# Shaping a minibinder for an Agrobacterium histidine phosphatase family protein

Our target is a histidine phosphatase family protein from Agrobacterium.

Target sequence: MTTRNLLMLLLASISGTGAIGAAEQVRKDDHVIVFIRHGEKPANGLGQLSCRGLNRSLALPAVLTRLFGKPDRIIAPDPSRQKEDDGKSYAYVRPLATIEPTAIANGLPVETSIGYEDVKELVTALDPTEHPDRVTLVAWEHKKLVKVARALMETEGGDPDDIPKSSGDDFDSLYVLDFPGNGEKPQFKHITQGLSALPDTCP

Starting minibinder: MKFEKELERLEELLKALRATVQSGHIPDFEKFEEDLNEFKELTEKLAKDPDFKKLAKELSIEQARLKRRFLVIKKEQEAEERRRQ

Structure prediction before any mutation:
């Protein structure tokens, strides 16, 4: 009886709250997390960007400002954690290098305390219930960013299957999680940087 | 009944927390946070029992959404108070 009464209260509340979607269009108190794959890598890896990747990195501040405004937080993996490129291990600087011009343009530090493989630590650091920030930018490795984004969706009842796998060939996607300020479940948006025609020559 | 007191308390907390966030005004931030934490602890207690795992998951999601809504309202109330000074 008591368990059934609690279940009926939960069901009644859940069924009644989703009827009016127009409210989400008015409020801009959303908590937004933007996942950005690192830029293109050179043939020999080096844990670095190629010249094309550097051109992408330098173009990102204008793109990200236009789409999301000034961010509150910027996160990249700890570069001291090594990652293998073509049979050799290097300091994993590539994601940090990708987002560093955006950080500089906004006068913000980059948080680099979490290794690229440390999915649980990154999920904890991004938890929207622990951070009042409005916009967080996360530059990361493509497979791990999908795992993190899917885990975050589940924390507030979103569907992790809305988030597709990231292709090894895709450097132009932005994986955007939007946690609405009205308390409804999070939504996923897949958008692009629009930077497909970058030169291969160094800036 | 297993967890009868815990379930009754969760129901009380859920009703009170929802009513407060629906009003758009939180009269006592510390009290609200204490109630959120108690809700979370009770939910985690239920989660240890396989028979209550599904209910505990739904309660955990609701707690997270209430907490995030609390942070939004708190930020708005603090900003409004600064504008009045």
């Amino acid at each position: 009886m008591t368990t059934r009464n609690l279940l009926m209260l939960l069901l009644a509340s859940i069924s009644g709250t989703g009827a009016i979607g127009a409210a989400e269009q008015v409020r801009k108190d959303d908590h937004v997390i933007v996942f950005i794959r690192h830029g293109e890598k050179p043939a020999n890896g080096l844990g670095q960007l190629s010249c094309r990747g550097l051109n992408r990195s330098l173009a990102l501040p204008a793109v990200l400002t236009r789409l999301f405004g000034k961010p509150d937080r910027i996160i990249a993996p700890d570069p001291s954690r090594q990652k293998e490129d073509d049979g050799k291990s290097y300091a994993y600087v590539r994601p940090l290098a990708t987002i560093e011009p955006t950080a500089i343009a906004n006068g913000l530090p980059v948080e680099t305390s979490i290794g690229y493989e440390d999915v649980k630590e990154l999920v904890t650091a991004l938890d929207p219930t622990e951070h009042p920030d409005r916009v967080t930018l996360v530059a990361w490795e493509h497979k791990k960013l999908v795992k993190v984004a899917r885990a975050l969706m589940e924390t507030e009842g979103g569907d992790p299957d809305d988030i597709p796998k990231s292709s090894g060939d895709d450097f132009d996607s932005l994986y955007v999680l939007d946690f609405p300020g009205n308390g409804e479940k999070p939504q996923f948006k897949h958008i692009t940087q629009g930077l497909s025609a970058l030169p291969d020559t160094c800036p | 009944m297993k967890f009868e007191k815990e379930l009754e308390r969760l129901e009380e907390l859920l009703k009170a927390l929802r009513a407060t966030v629906q009003s758009g005004h939180i009269p006592d931030f510390e009290k609200f946070e204490e109630d959120l934490n108690e809700f979370k602890e009770l939910t985690e207690k239920l989660a240890k029992d396989p028979d209550f795992k599904k209910l505990a998951k739904e309660l955990s999601i609701e707690q997270a959404r209430l907490k995030r809504r609390f942070l939004v309202i708190k930020k708005e109330q603090e900003a409004e108070e600064r504008r009045r000074q």

Every structure and outcome here is a computed prediction, with nothing measured at the bench.

## Helix 3 and the target's surface

We begin with E11L/K67F/R68W/K75W, and the modelled interface deteriorates sharply. In the starting binder, K67 and R68 on helix 3 form salt bridges with target E130 and E156, and R68 also hydrogen-bonds to the target's backbone. Aromatic rings cannot replace those charges, which may be why this variant has no reliable placement, though we cannot blame any single change. The starting design remains our best so far, the incumbent.

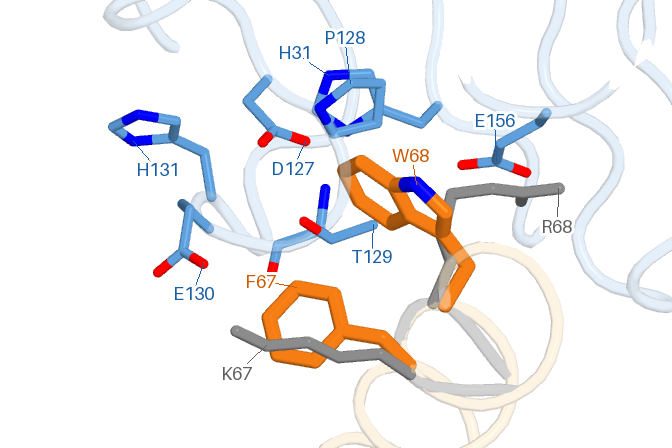
R68W and K67F overlaid on the earlier pose near target T129, E130 and E156, with old side chains gray, new ones orange and target residues blue. Each close-up shows one of several predicted models, with close polar atoms joined by dashes; the text follows the consensus of the predictions, so the two can differ.

Next comes E62M, and the modelled interface improves. The glutamate on helix 3 has no steady partner, whereas methionine lies against target L10 and I14, and helix 1 gains contacts with target T2, N5 and L6. An uncharged side chain probably suits this greasy neighbourhood better. We keep M62.

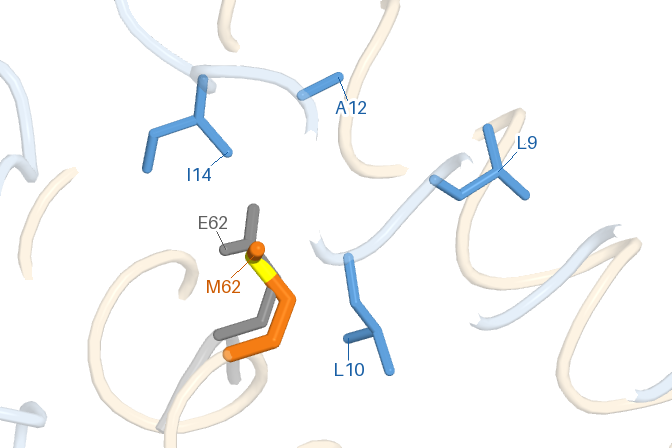
E62M beside target L9, L10, A12 and I14.

Adding A64R is expected to enhance affinity further. Alanine only grazes the target, but arginine reaches from helix 3 to form salt bridges with target D127 and E156, resting along T129 and T155. A long, positive side chain seems well matched to this acidic patch, and the variant becomes the incumbent.

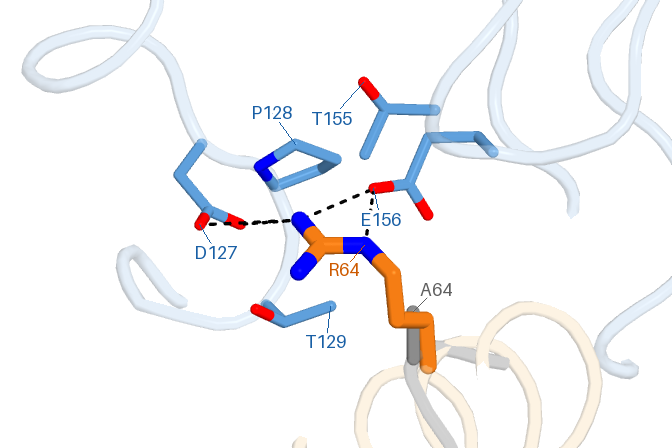
A64R among target D127, T129, T155 and E156.

## Helix 1 alongside helix 3

With E4K, the modelled interface is essentially unchanged. Neither residue at this helix 1 position holds a contact with the target, which probably explains why the charge reversal matters so little. Binder R68 loses a hydrogen bond to the backbone of target P180, at no evident cost. We stay with E4.

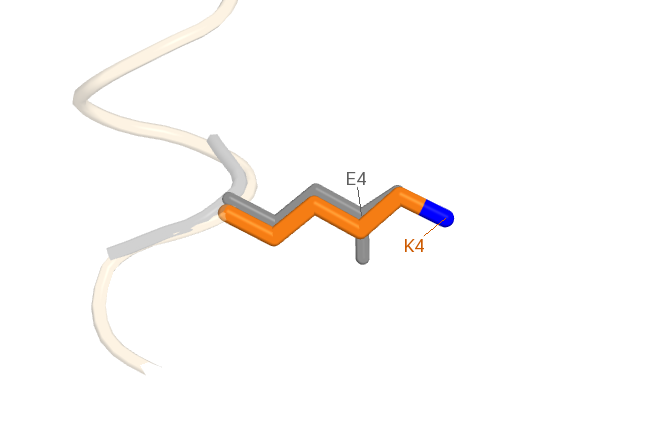
E4K, with no target residue near enough to draw.

Now take E11N/L59I/I61L/K67T, which is expected to reduce affinity greatly. Binder position 11 gives up its hydrogen bond to target N5, and position 67 its salt bridge with target E130. I59 merely brushes target L10, where leucine meets both L6 and L10, although L61 adds a contact with target E156. The binder shifts and helix 1 loses further packing, so the damage may be shared. The incumbent stands.

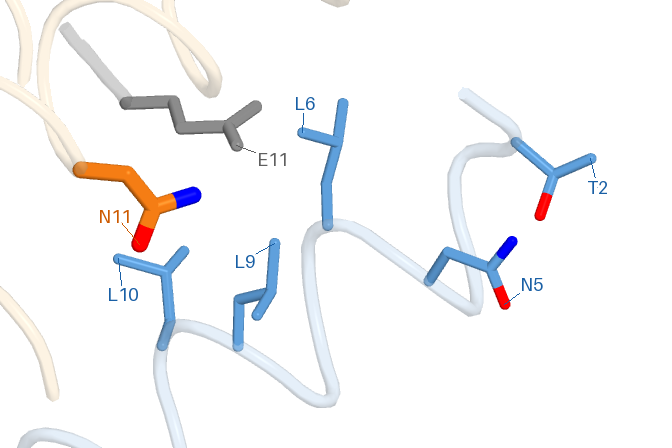
E11N near target N5, L6, L9 and L10.

For L14F/K15G/R68V/K75E, the modelled interface deteriorates severely. In the incumbent, L14 and K15 lean on target L9, while R68 pairs with target E156 and hydrogen-bonds to the backbone of P180. Valine can make neither polar interaction, so R68V is a plausible culprit. But the changes come together, and there is no trustworthy pose to inspect. We keep none of them.

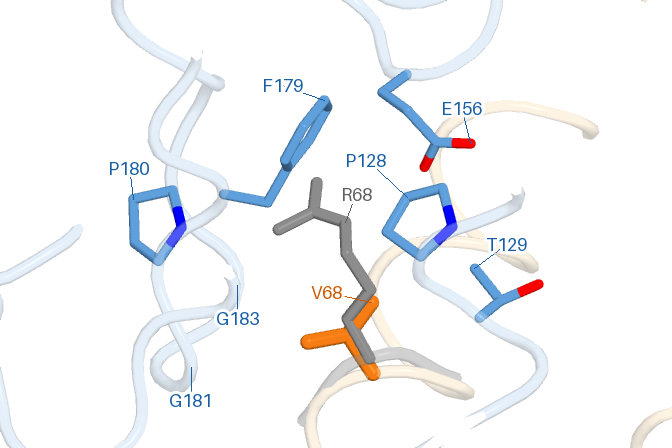
R68V with target P128, E156, F179 and P180.

The variant E11S/M62L/R65Q/L71T is expected to reduce affinity. S11 lets go of target N5 and L6, L62 keeps target I14 but loses L10, and Q65 lacks the arginine's hydrogen bond to target G183. In the shifted pose, binder T71 and K75 gain hydrogen bonds to the target's backbone, apparently too little compensation. The incumbent stays.

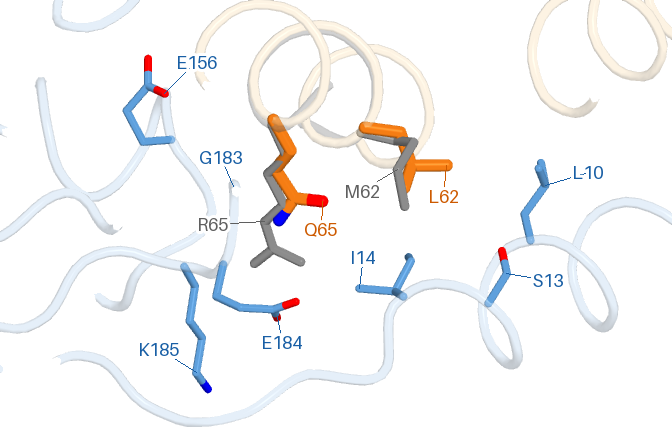
R65Q and M62L near target L10, I14, G183 and E184.

What about E8R on helix 1? Predicted affinity stays about level. Glutamate only skims target T2, and arginine finds no lasting partner. The binder moves, trading contacts with target T2, N5 and L6 for others with I14 and I20, in what looks like an even exchange. We retain E8.

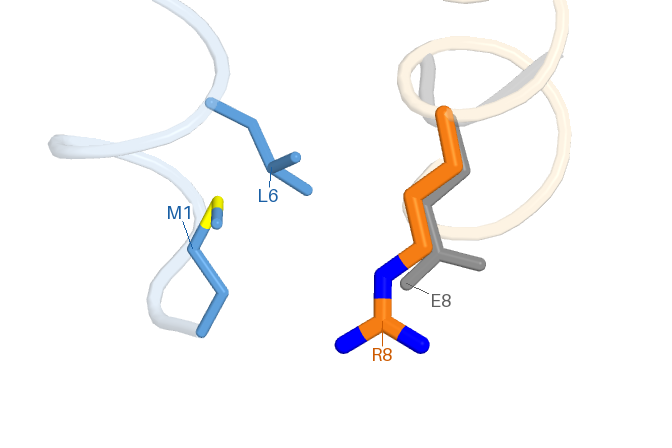
E8R near target M1 and L6, with the old binder overlaid on the new pose.

## The target's G181 loop and N-terminal stretch

With E11P/F29L/R65Y/K74R, the modelled interface improves. Y65 keeps the arginine's hydrogen bond to the backbone of target G183, adds one to G181, and lies along the loop through N182. Glycines leave the backbone accessible, which may suit a flat ring.

The pose shifts as well. P11 meets target L7, where glutamate meets N5 and L6, and binder R69 gains a salt bridge with target D29. Binder positions 29 and 74 make no steady contact before or after. Tyrosine is a tempting explanation, but no variant isolates it, and all four changes enter the new incumbent.

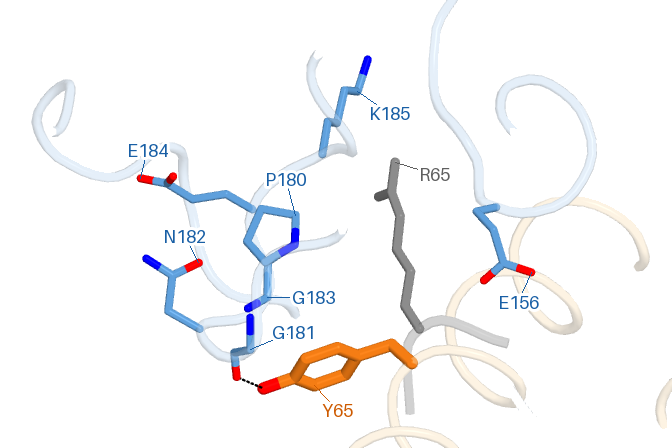
R65Y beside target G181, N182 and G183.

We then try M1H/L7D/F52T/K67Y, which is expected to reduce affinity. H1 loses the methionine's contact with target T3, and T52 scarcely reaches target R4, against which phenylalanine rests. D7 gains a backbone hydrogen bond with target T3, and Y67 stays on target T129, though binder R68 slips off it. Lost packing may outweigh the new bond, and we keep the incumbent.

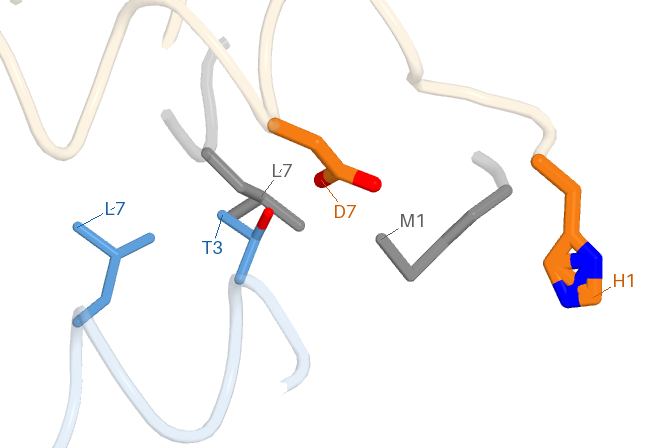
L7D and M1H near target T3 and L7.

M62Q leaves the modelled interface about as good as before. In the current pose, methionine touches target S15 instead of L10 and I14. Glutamine just brushes target I14, and binder Y65 loses its hydrogen bond to target G183. This tolerance suggests that methionine itself is no longer important, or that shedding the glutamate's charge is part of the earlier gain. M62 stays.

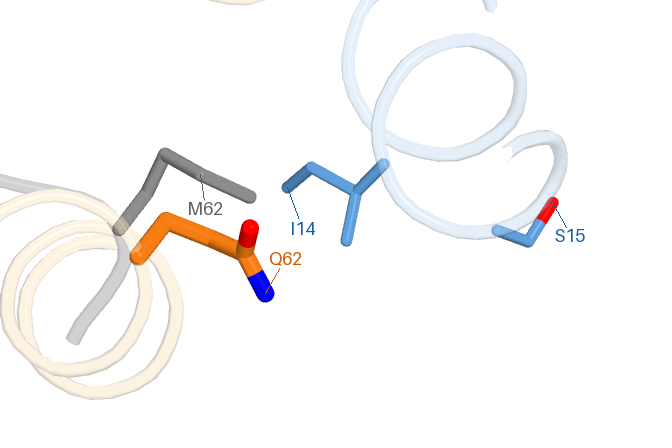
M62Q beside target I14 and S15.

## Helix 3 and the target's loop from D127 to P132

On making K75L, we see the modelled interface deteriorate drastically. Lysine, late in helix 3, rests against target P132, while the leucine variant cannot be placed with confidence. That modest contact does not explain so large an effect. We hold on to K75.

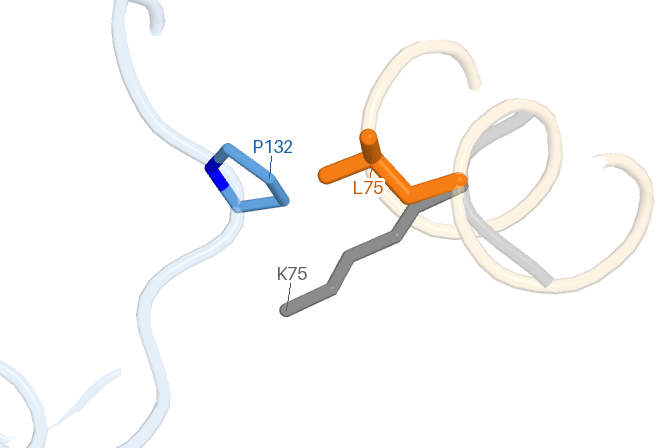
K75L overlaid on the earlier pose near target P132.

K67R makes no appreciable difference to predicted affinity. Both side chains lie against target T129, and both are long and positive, so they probably do the same job. The incumbent keeps its lysine.

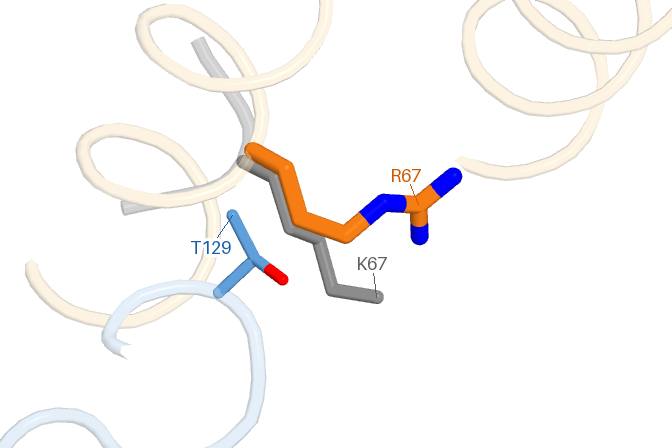
K67R next to target T129.

The change R64E is expected to reduce affinity steeply. Arginine bridges target D127 and E156, and with glutamate no dependable pose emerges. A negative charge would presumably be repelled by both carboxylates. Together with the gain from A64R, this argues for a positive residue here, and R64 remains.

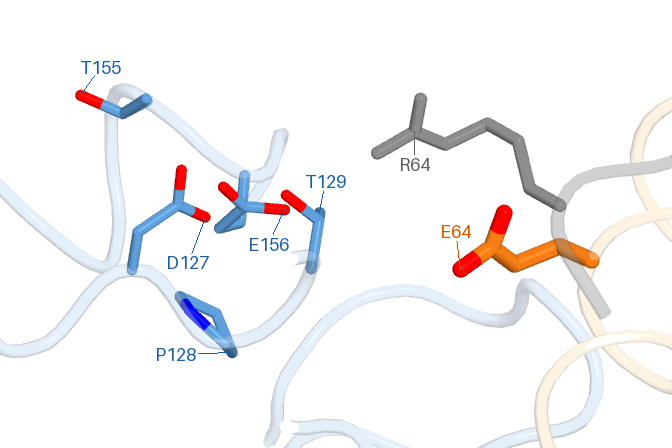
R64E with target D127, T129, T155 and E156.

With S23R/S60N/Y65K/V72Y, the modelled interface deteriorates badly. K65 touches only target G183, without the tyrosine's hydrogen bonds, and position 72 moves from target P132 to D29. As the pose shifts, binder K57, I61 and R69 lose contacts with target E154, E156 and D29, respectively. Positions 23 and 60 have no steady partners either way, so suspicion falls on the other two changes, which we cannot separate. Nothing is carried forward.

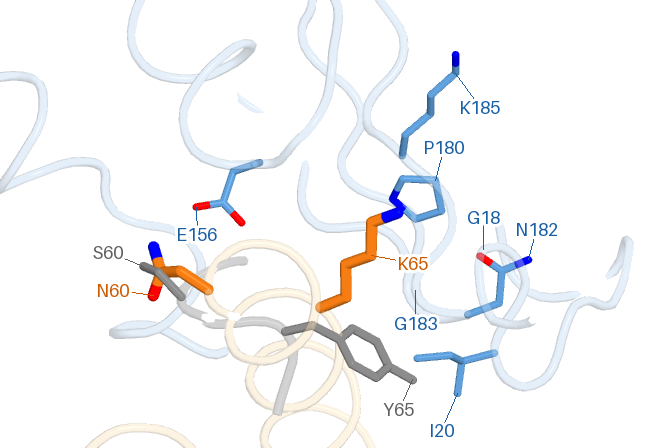
Y65K and S60N with target I20, E156, N182 and G183.

L71H is expected to reduce affinity. Leucine fits along the target's loop from T129 through P132. Histidine hydrogen-bonds to the backbone of T129 but keeps only the packing against P132. Even with a new salt bridge from binder K67 to target E130, the broader nonpolar contact seems worth more. We keep L71.

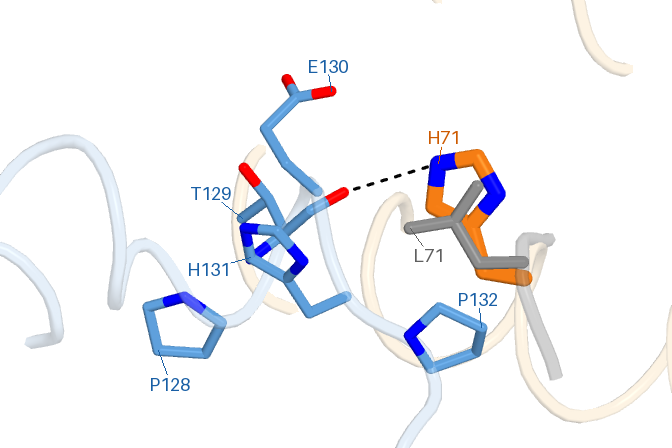
L71H against target T129, E130, H131 and P132.

## The whole interface

The best design overall carries E11P/F29L/E62M/A64R/R65Y/K74R. Its modelled interface is confidently predicted and greatly improved over the start.

Final sequence: MKFEKELERLPELLKALRATVQSGHIPDLEKFEEDLNEFKELTEKLAKDPDFKKLAKELSIMQRYLKRRFLVIRKEQEAEERRRQ

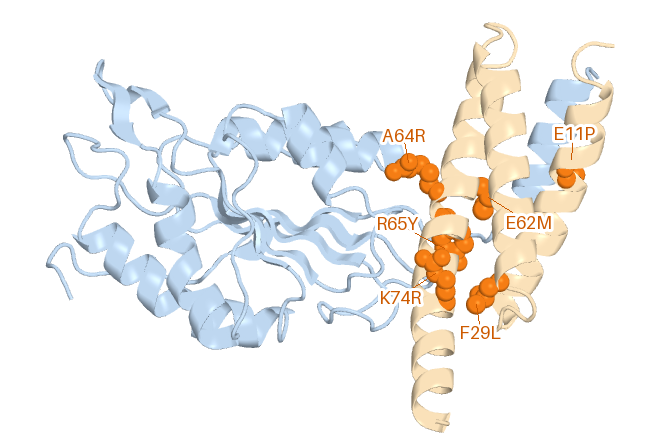
The final complex, with the target pale blue, the binder pale orange and side chains that differ from the start as orange spheres.

So what does this target want? The predictions favor an interface carried mainly by helix 3. The clearest preference is arginine at binder position 64, facing target D127 and E156. Single changes also support leucine at 71 and lysine at 75, both near target P132, though the reason for the lysine is unclear. Arginine at 68, paired with target E156, and tyrosine at 65, along target G181 to G183, look valuable too, but their evidence comes from combined changes.

Binder P11, L14, F52, L55 and L59 supply nonpolar contacts with the target's N-terminal helix, though none is tested alone. There is latitude at position 62, where uncharged methionine or glutamine serves, and at 67, which takes lysine or arginine.

The predictions disfavor an acid at 64 and, in the starting context, at 62, as well as histidine at 71 and leucine at 75. They also caution against hydrophobic replacements for R68, and against giving up broad packing to gain a hydrogen bond.